User: The target is a CHRD domain-containing protein from Acetobacteraceae, possibly just one domain of it: MPLSGAQQVPPLQIPGGGTAKLTYDPSTRVVTWSITYSGLSSPVTMAHFHGPVPEGKNAPVVLWLTKRNELGPSPITGRATLTPAQAEQFTKGLWYVNVHTQDNPAGEIRGQVVWPKA
The starting binder is an antibody Fv: VH: QVQLVESGGGLVKPGGSLRLSCVSSGFDSDNYLISWVRQAPGGGLEWVANIYLSDGLEYYVDSVKGRFTSSRDNTKNSLFLQLNSLRAEDTGIYYCTRENSRKNNWGQGTLVTVSS VL: DVVLTQSPLSLPVILGQPASISCRSSQSPPESLAALFMNWFQQRPGQSPRRLIYKASNRDSGVPERFSGSGSGTDFTLEISRVEAEDVGIYYCMQNLADSWTFGQGTKVEIK
Where do they meet?

Advisor: Every structure here is computed, and every binding outcome is inferred from those structures, with nothing measured. Numbering runs sequentially along each chain, with HC and LC marking the antibody's heavy and light chains.

The site combines target strand residues T45, M46, H50 and W64 with surrounding loops. HC Y52, HC L57 and LC A98 gather around target M46, while HC L33 rests on target P105. HC R102 and LC K55 form salt bridges with target D103, and LC D99 forms one with target R68. Each candidate is compared with the incumbent, the best design so far.

User: Is HC S54->Y, in CDR-H2, deleterious to binding?

Advisor: No, it is predicted to be neutral. The serine only grazes target N58 and A106, and the tyrosine only grazes target A59 and P60. Neither makes a substantial contact, and the starting design remains the incumbent.

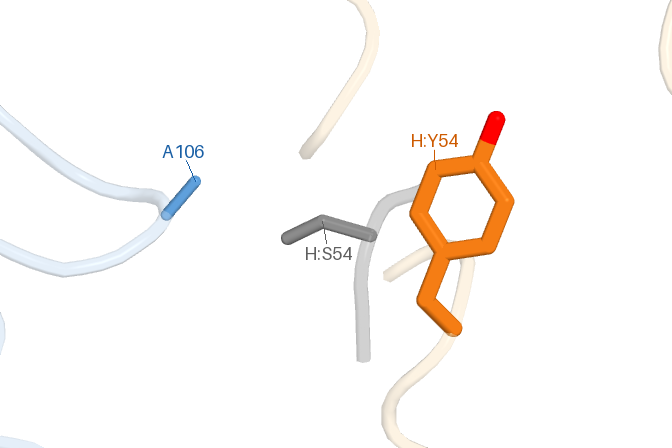
HC S54->Y is shown near target A106, with the old side chain gray, the new one orange and target residues blue. Throughout, dashed lines are the polar contacts of just the one model drawn; the text counts only contacts that most of the models share.

User: How does LC A98->E, in CDR-L3, stack up against the incumbent?

Advisor: Far behind it in predicted binding. The alanine lies against target M46, whereas the glutamate candidate has no reliable pose. A likely reason is the cost of pushing a longer, charged side chain against a nonpolar methionine.

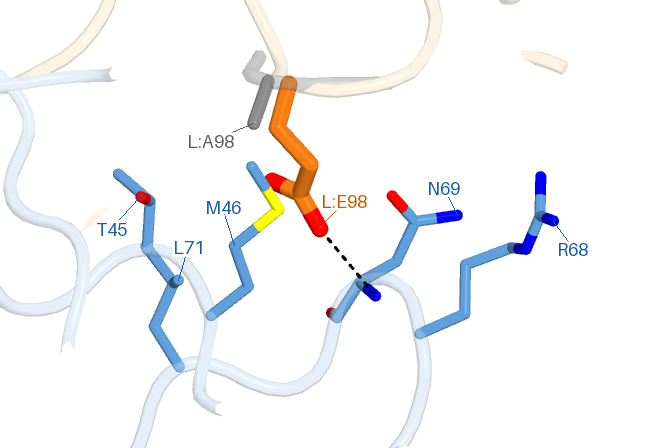
LC A98->E is shown with target T45, M46, R68, N69 and L71.

User: Would LC L97->G, next door, outcompete the incumbent?

Advisor: No, it is predicted to lose. The leucine merely brushes target N69, yet with glycine the complex cannot be modelled confidently. So slight a contact hardly explains that; glycine may make CDR-L3 too flexible.

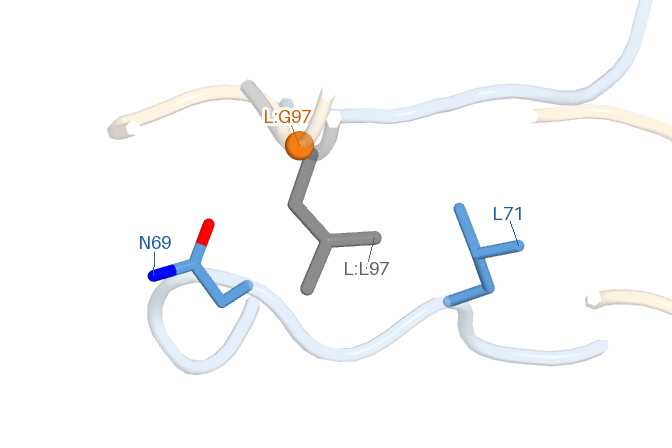
LC L97->G is shown with target N69 and L71.

User: Tag HC L57->K, in CDR-H2, as better, worse or a tie.

Advisor: Worse, and by a wide predicted margin. The leucine nestles against target M46 and V61, while lysine leaves no dependable pose. This greasy patch probably cannot compensate a charge for the water it gives up.

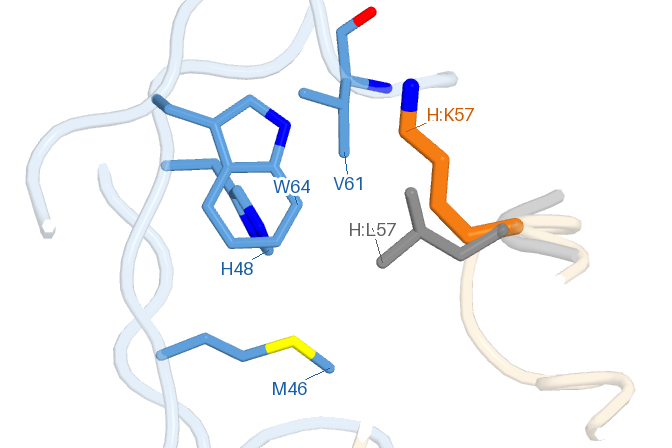
HC L57->K is laid onto the earlier design's pose, with target M46, H48, V61 and W64.

User: A basic question: what does HC N100->Q, in CDR-H3, do to affinity?

Advisor: It raises predicted affinity greatly, and this candidate becomes the incumbent. The asparagine scarcely reaches target D103. Glutamine, one methylene longer, lies against target N104 and A106 and hydrogen-bonds to N104 and to the backbone of A106 and G107. The extra reach seems to bring the amide to its partners.

Elsewhere, HC D30 gains a hydrogen bond to target N58, HC S54 settles against that same residue, and HC D55 bonds backbone to backbone with target V61. HC Y59 leaves target W64, and HC S101 loses a bond to the target D103 backbone.

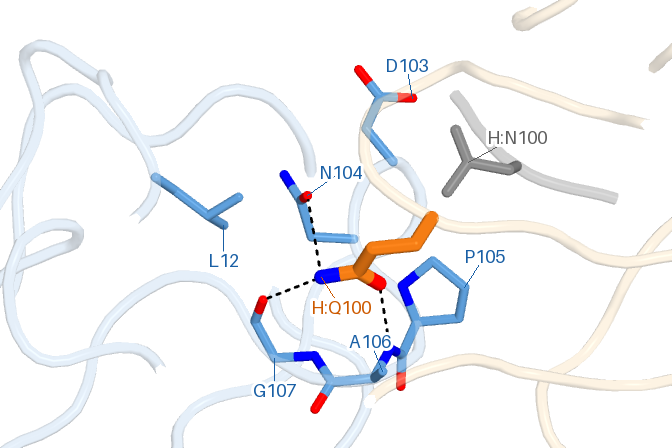
HC N100->Q is shown with target L12, D103, N104, P105, A106 and G107.

User: Is LC D99->F, in CDR-L3, deleterious?

Advisor: No, it is neutral in the prediction. The aspartate has a salt bridge to target R68 and a hydrogen bond to target N69. Phenylalanine instead leans on target M46, W64, R68 and N69. The new packing apparently offsets the lost polar bonds, and the incumbent keeps D99.

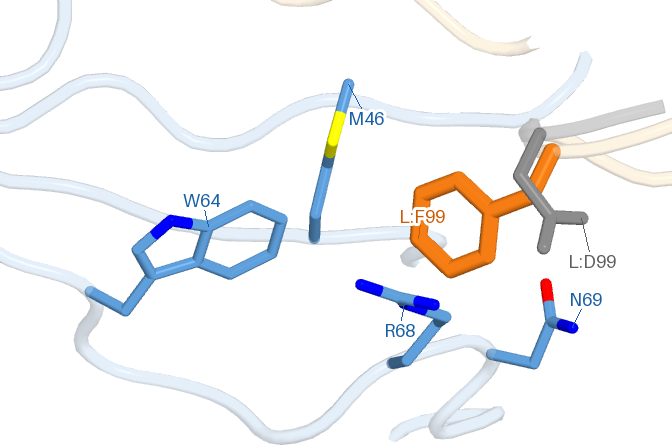
LC D99->F is shown with target M46, W64, R68 and N69.

User: Where does HC Y52->M, in CDR-H2, stand against the incumbent?

Advisor: Far behind, by prediction. The tyrosine spans target M46 and P105, but methionine reaches only M46. HC D30 and S54 also lose hold of target N58, although HC N31 picks up a hydrogen bond there. A flat ring probably cradles the proline and steadies the loop better than a flexible chain can.

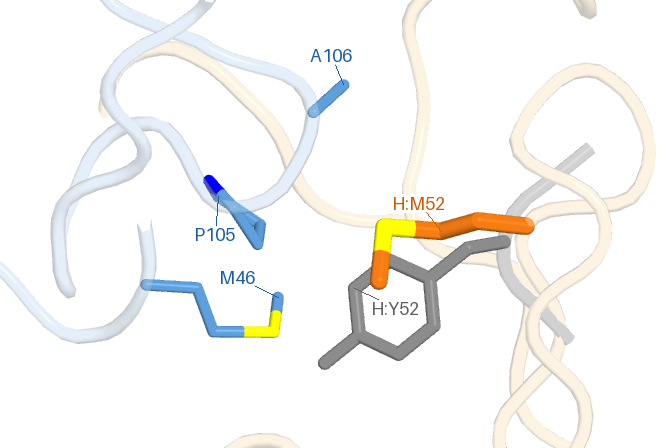
HC Y52->M is shown with target M46, P105 and A106.

User: Would LC L97->D outcompete the incumbent?

Advisor: Plausibly not; their predicted binding is evenly matched, so L97 stays. Neither side chain touches the target consistently, though neighboring LC N96 loses a backbone hydrogen bond to target Q102. Since aspartate is tolerated, the earlier glycine result may reflect loop flexibility more than a need for leucine.

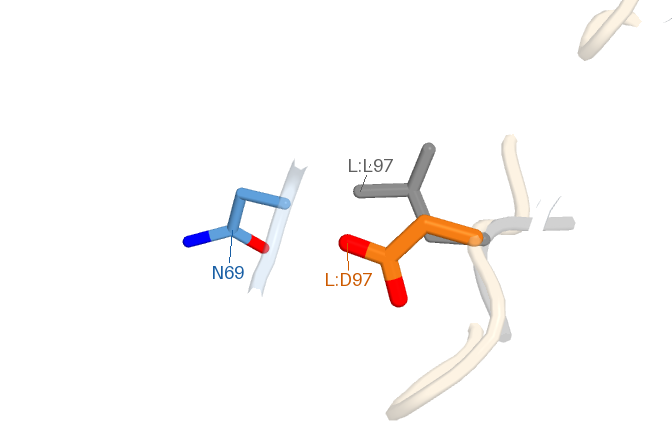
LC L97->D is shown with target N69.

User: Now that the incumbent carries HC Q100, is HC S54->Y better, worse or a tie?

Advisor: Much worse in predicted binding. The serine now sits against target N58, and the tyrosine candidate yields no trustworthy pose. The same substitution is neutral in the starting design, so the closer fit that comes with HC Q100 seems to leave no room for a ring.

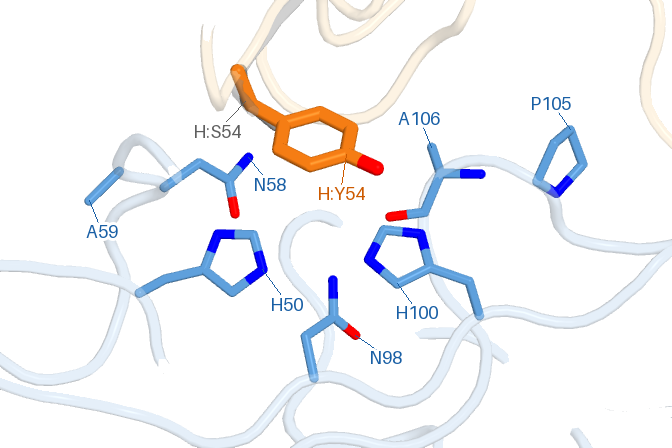
HC S54->Y is laid onto the earlier design's pose, with target H50, N58, A59, N98, H100, P105 and A106.

User: What does LC A98->V do to affinity?

Advisor: It raises predicted affinity, making this the new incumbent. Here the alanine only skims target M46 and N69, whereas valine fits against target T45 and M46. LC P29 gains contact with target L71 and LC L33 with target P43, while HC D55 loses its packing on target V61. Taken with the glutamate result, this suggests a space suited to modest nonpolar bulk.

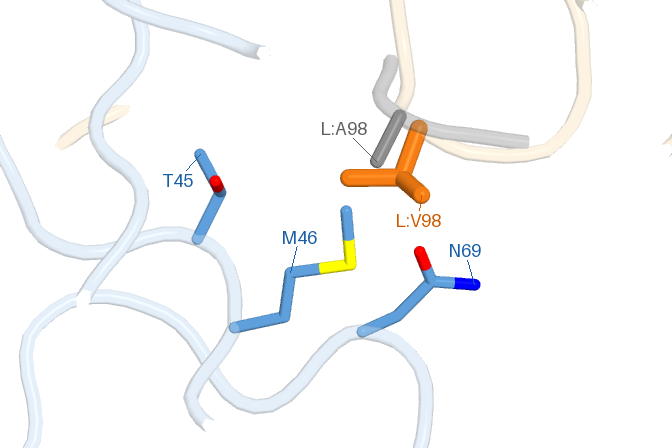
LC A98->V is shown with target T45, M46 and N69.

User: With LC V98 in place, is LC D99->F deleterious?

Advisor: Yes, it is predicted to be. The bonds to target R68 and N69 again give way to packing on target W64, R68 and N69, but this time the ring misses target M46. LC P29, L33 and F37 also lose contact with target L71, P43 and T45, respectively. Perhaps valine now occupies the approach to M46, leaving the ring less to offer in exchange.

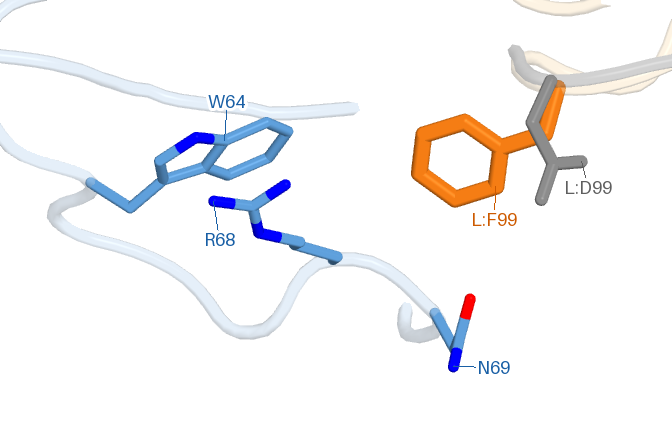
LC D99->F is shown with target W64, R68 and N69.

User: How does HC N31->Y, in CDR-H1, compare with the incumbent?

Advisor: It falls far behind in predicted binding. The asparagine rests on target P10, while the tyrosine finds no lasting contact and the pose shifts. HC Y32 moves onto target P105 and A106, hydrogen-bonding to the P105 backbone, but HC L33 and Y52 lose P105 and HC D30 loses its bond to target N58. The ring may be too bulky for the original arrangement.

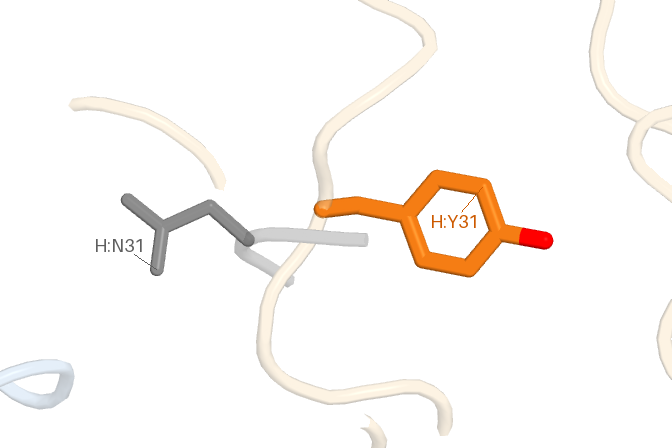
HC N31->Y is shown with the old binder laid onto the new pose and no target residue close enough to draw.

User: Would LC P30->D, in CDR-L1, outcompete the incumbent?

Advisor: Plausibly not; they are modelled as an even match, and P30 stays. The proline just brushes target L71, and the aspartate has no persistent contact. LC P29 slips off L71 too, which suggests that this edge contributes little.

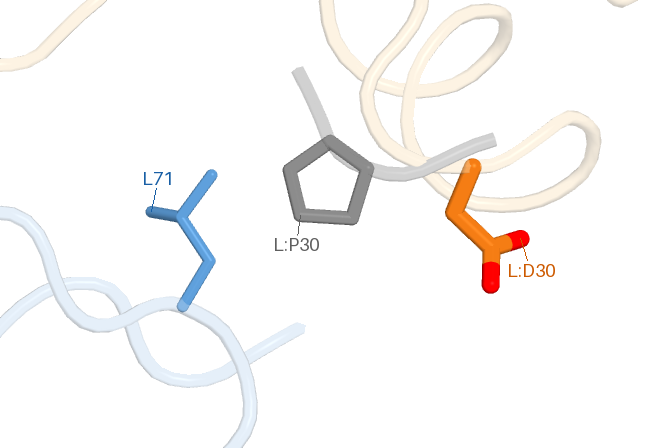
LC P30->D is shown with target L71.

User: Tag LC Y54->H, in the framework, as better, worse or a tie.

Advisor: A predicted tie, so Y54 is retained. Either ring lies at the fringe of target D103, and histidine gains no firm bond to it. LC P29 again loses target L71 at no evident cost.

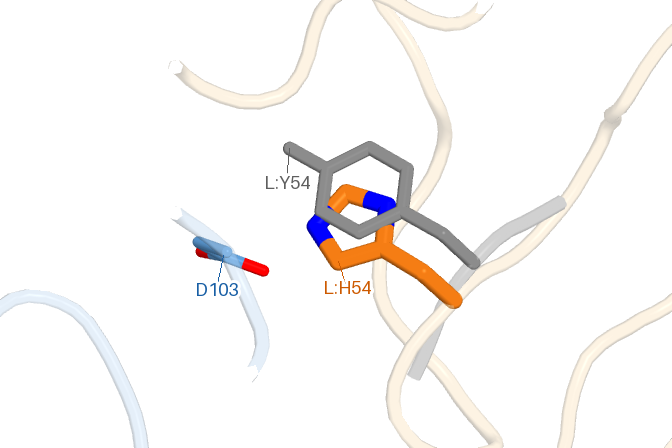
LC Y54->H is shown with target D103.

User: What does HC L33->M, in CDR-H1, do to affinity?

Advisor: It reduces predicted affinity. Both side chains rest on target P105, so that contact alone does not explain the drop. HC N31 gains a hydrogen bond to the target V9 backbone and LC F37 reaches target P43, but HC D30 and S54 lose target N58 and LC P29 loses target L71. Branched leucine may hold the neighboring loops in place better.

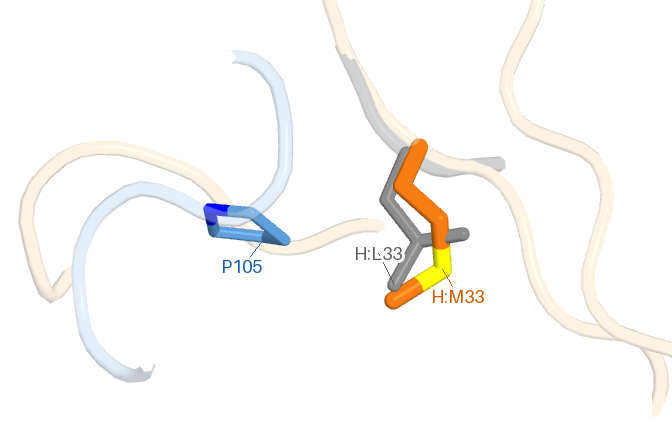
HC L33->M is shown with target P105.

User: Is LC L36->Y, in CDR-L1, deleterious?

Advisor: No, it is predicted to be advantageous, and the candidate takes over as incumbent. Leucine touches target P43, while tyrosine covers both S42 and P43. Aromatic rings pack well against proline, and the broader face plausibly covers more of this loop.

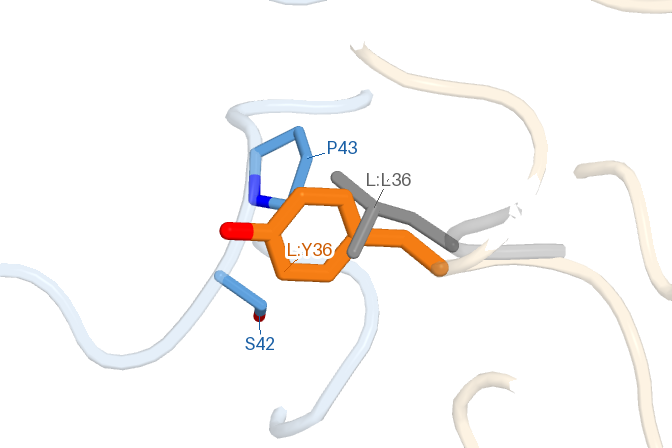
LC L36->Y is shown with target S42 and P43.

User: How does HC D55->N, in CDR-H2, stack up against the incumbent?

Advisor: Far behind it in predicted binding. The aspartate lies against target H50 and bonds backbone to backbone with target V61, while asparagine gives no credible pose. The two are nearly the same size and share a backbone, so the carboxylate probably matters, perhaps by favoring the histidine or by shaping CDR-H2.

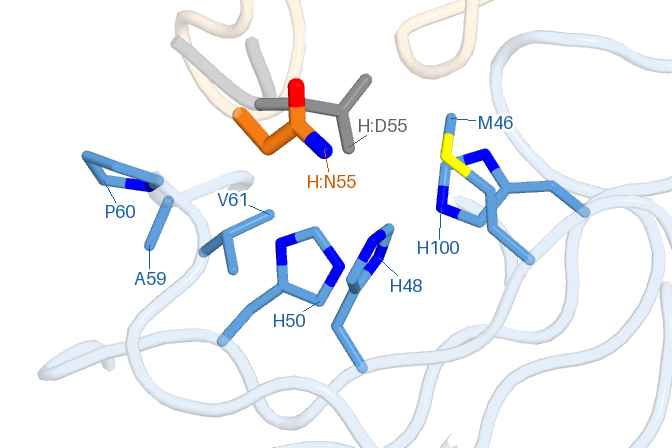
HC D55->N is laid onto the earlier design's pose, with target M46, H48, H50, A59, P60, V61 and H100.

User: Which design is best overall?

Advisor: The one carrying HC N100->Q, LC A98->V and LC L36->Y. Its interface is confidently modelled, and it is predicted to bind far better than the start.
Its sequence is: VH: QVQLVESGGGLVKPGGSLRLSCVSSGFDSDNYLISWVRQAPGGGLEWVANIYLSDGLEYYVDSVKGRFTSSRDNTKNSLFLQLNSLRAEDTGIYYCTREQSRKNNWGQGTLVTVSS VL: DVVLTQSPLSLPVILGQPASISCRSSQSPPESLAAYFMNWFQQRPGQSPRRLIYKASNRDSGVPERFSGSGSGTDFTLEISRVEAEDVGIYYCMQNLVDSWTFGQGTKVEIK

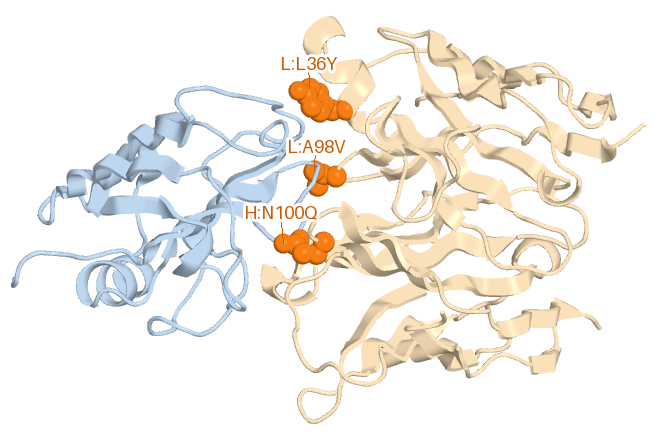
The whole final complex is shown with the target pale blue, the binder pale orange and the side chains that differ from the start as orange spheres.

User: What does this target want from a binder?

Advisor: The predictions favor polar partners along target D103 to G107, above all an amide with glutamine's reach at HC 100. HC R102 and LC K55 supply positive charge to target D103, though no candidate tests them. Around target M46 and P105, the preference is for well-shaped packing: an aromatic ring at HC 52, leucines at HC 33 and 57, and a small branched side chain at LC 98. Target S42 and P43 suit tyrosine at LC 36, and target H50 suits aspartate at HC 55.

The predictions disfavor charge at HC 57 or LC 98, methionine at HC 33 or 52, asparagine at HC 55, glycine at LC 97 and tyrosine at HC 31. LC 30 and 54 tolerate the substitutions tried without gain. Tolerance can also expire: tyrosine at HC 54 and phenylalanine at LC 99 are neutral in an earlier incumbent, yet are predicted to weaken binding once other parts of the interface fit more closely.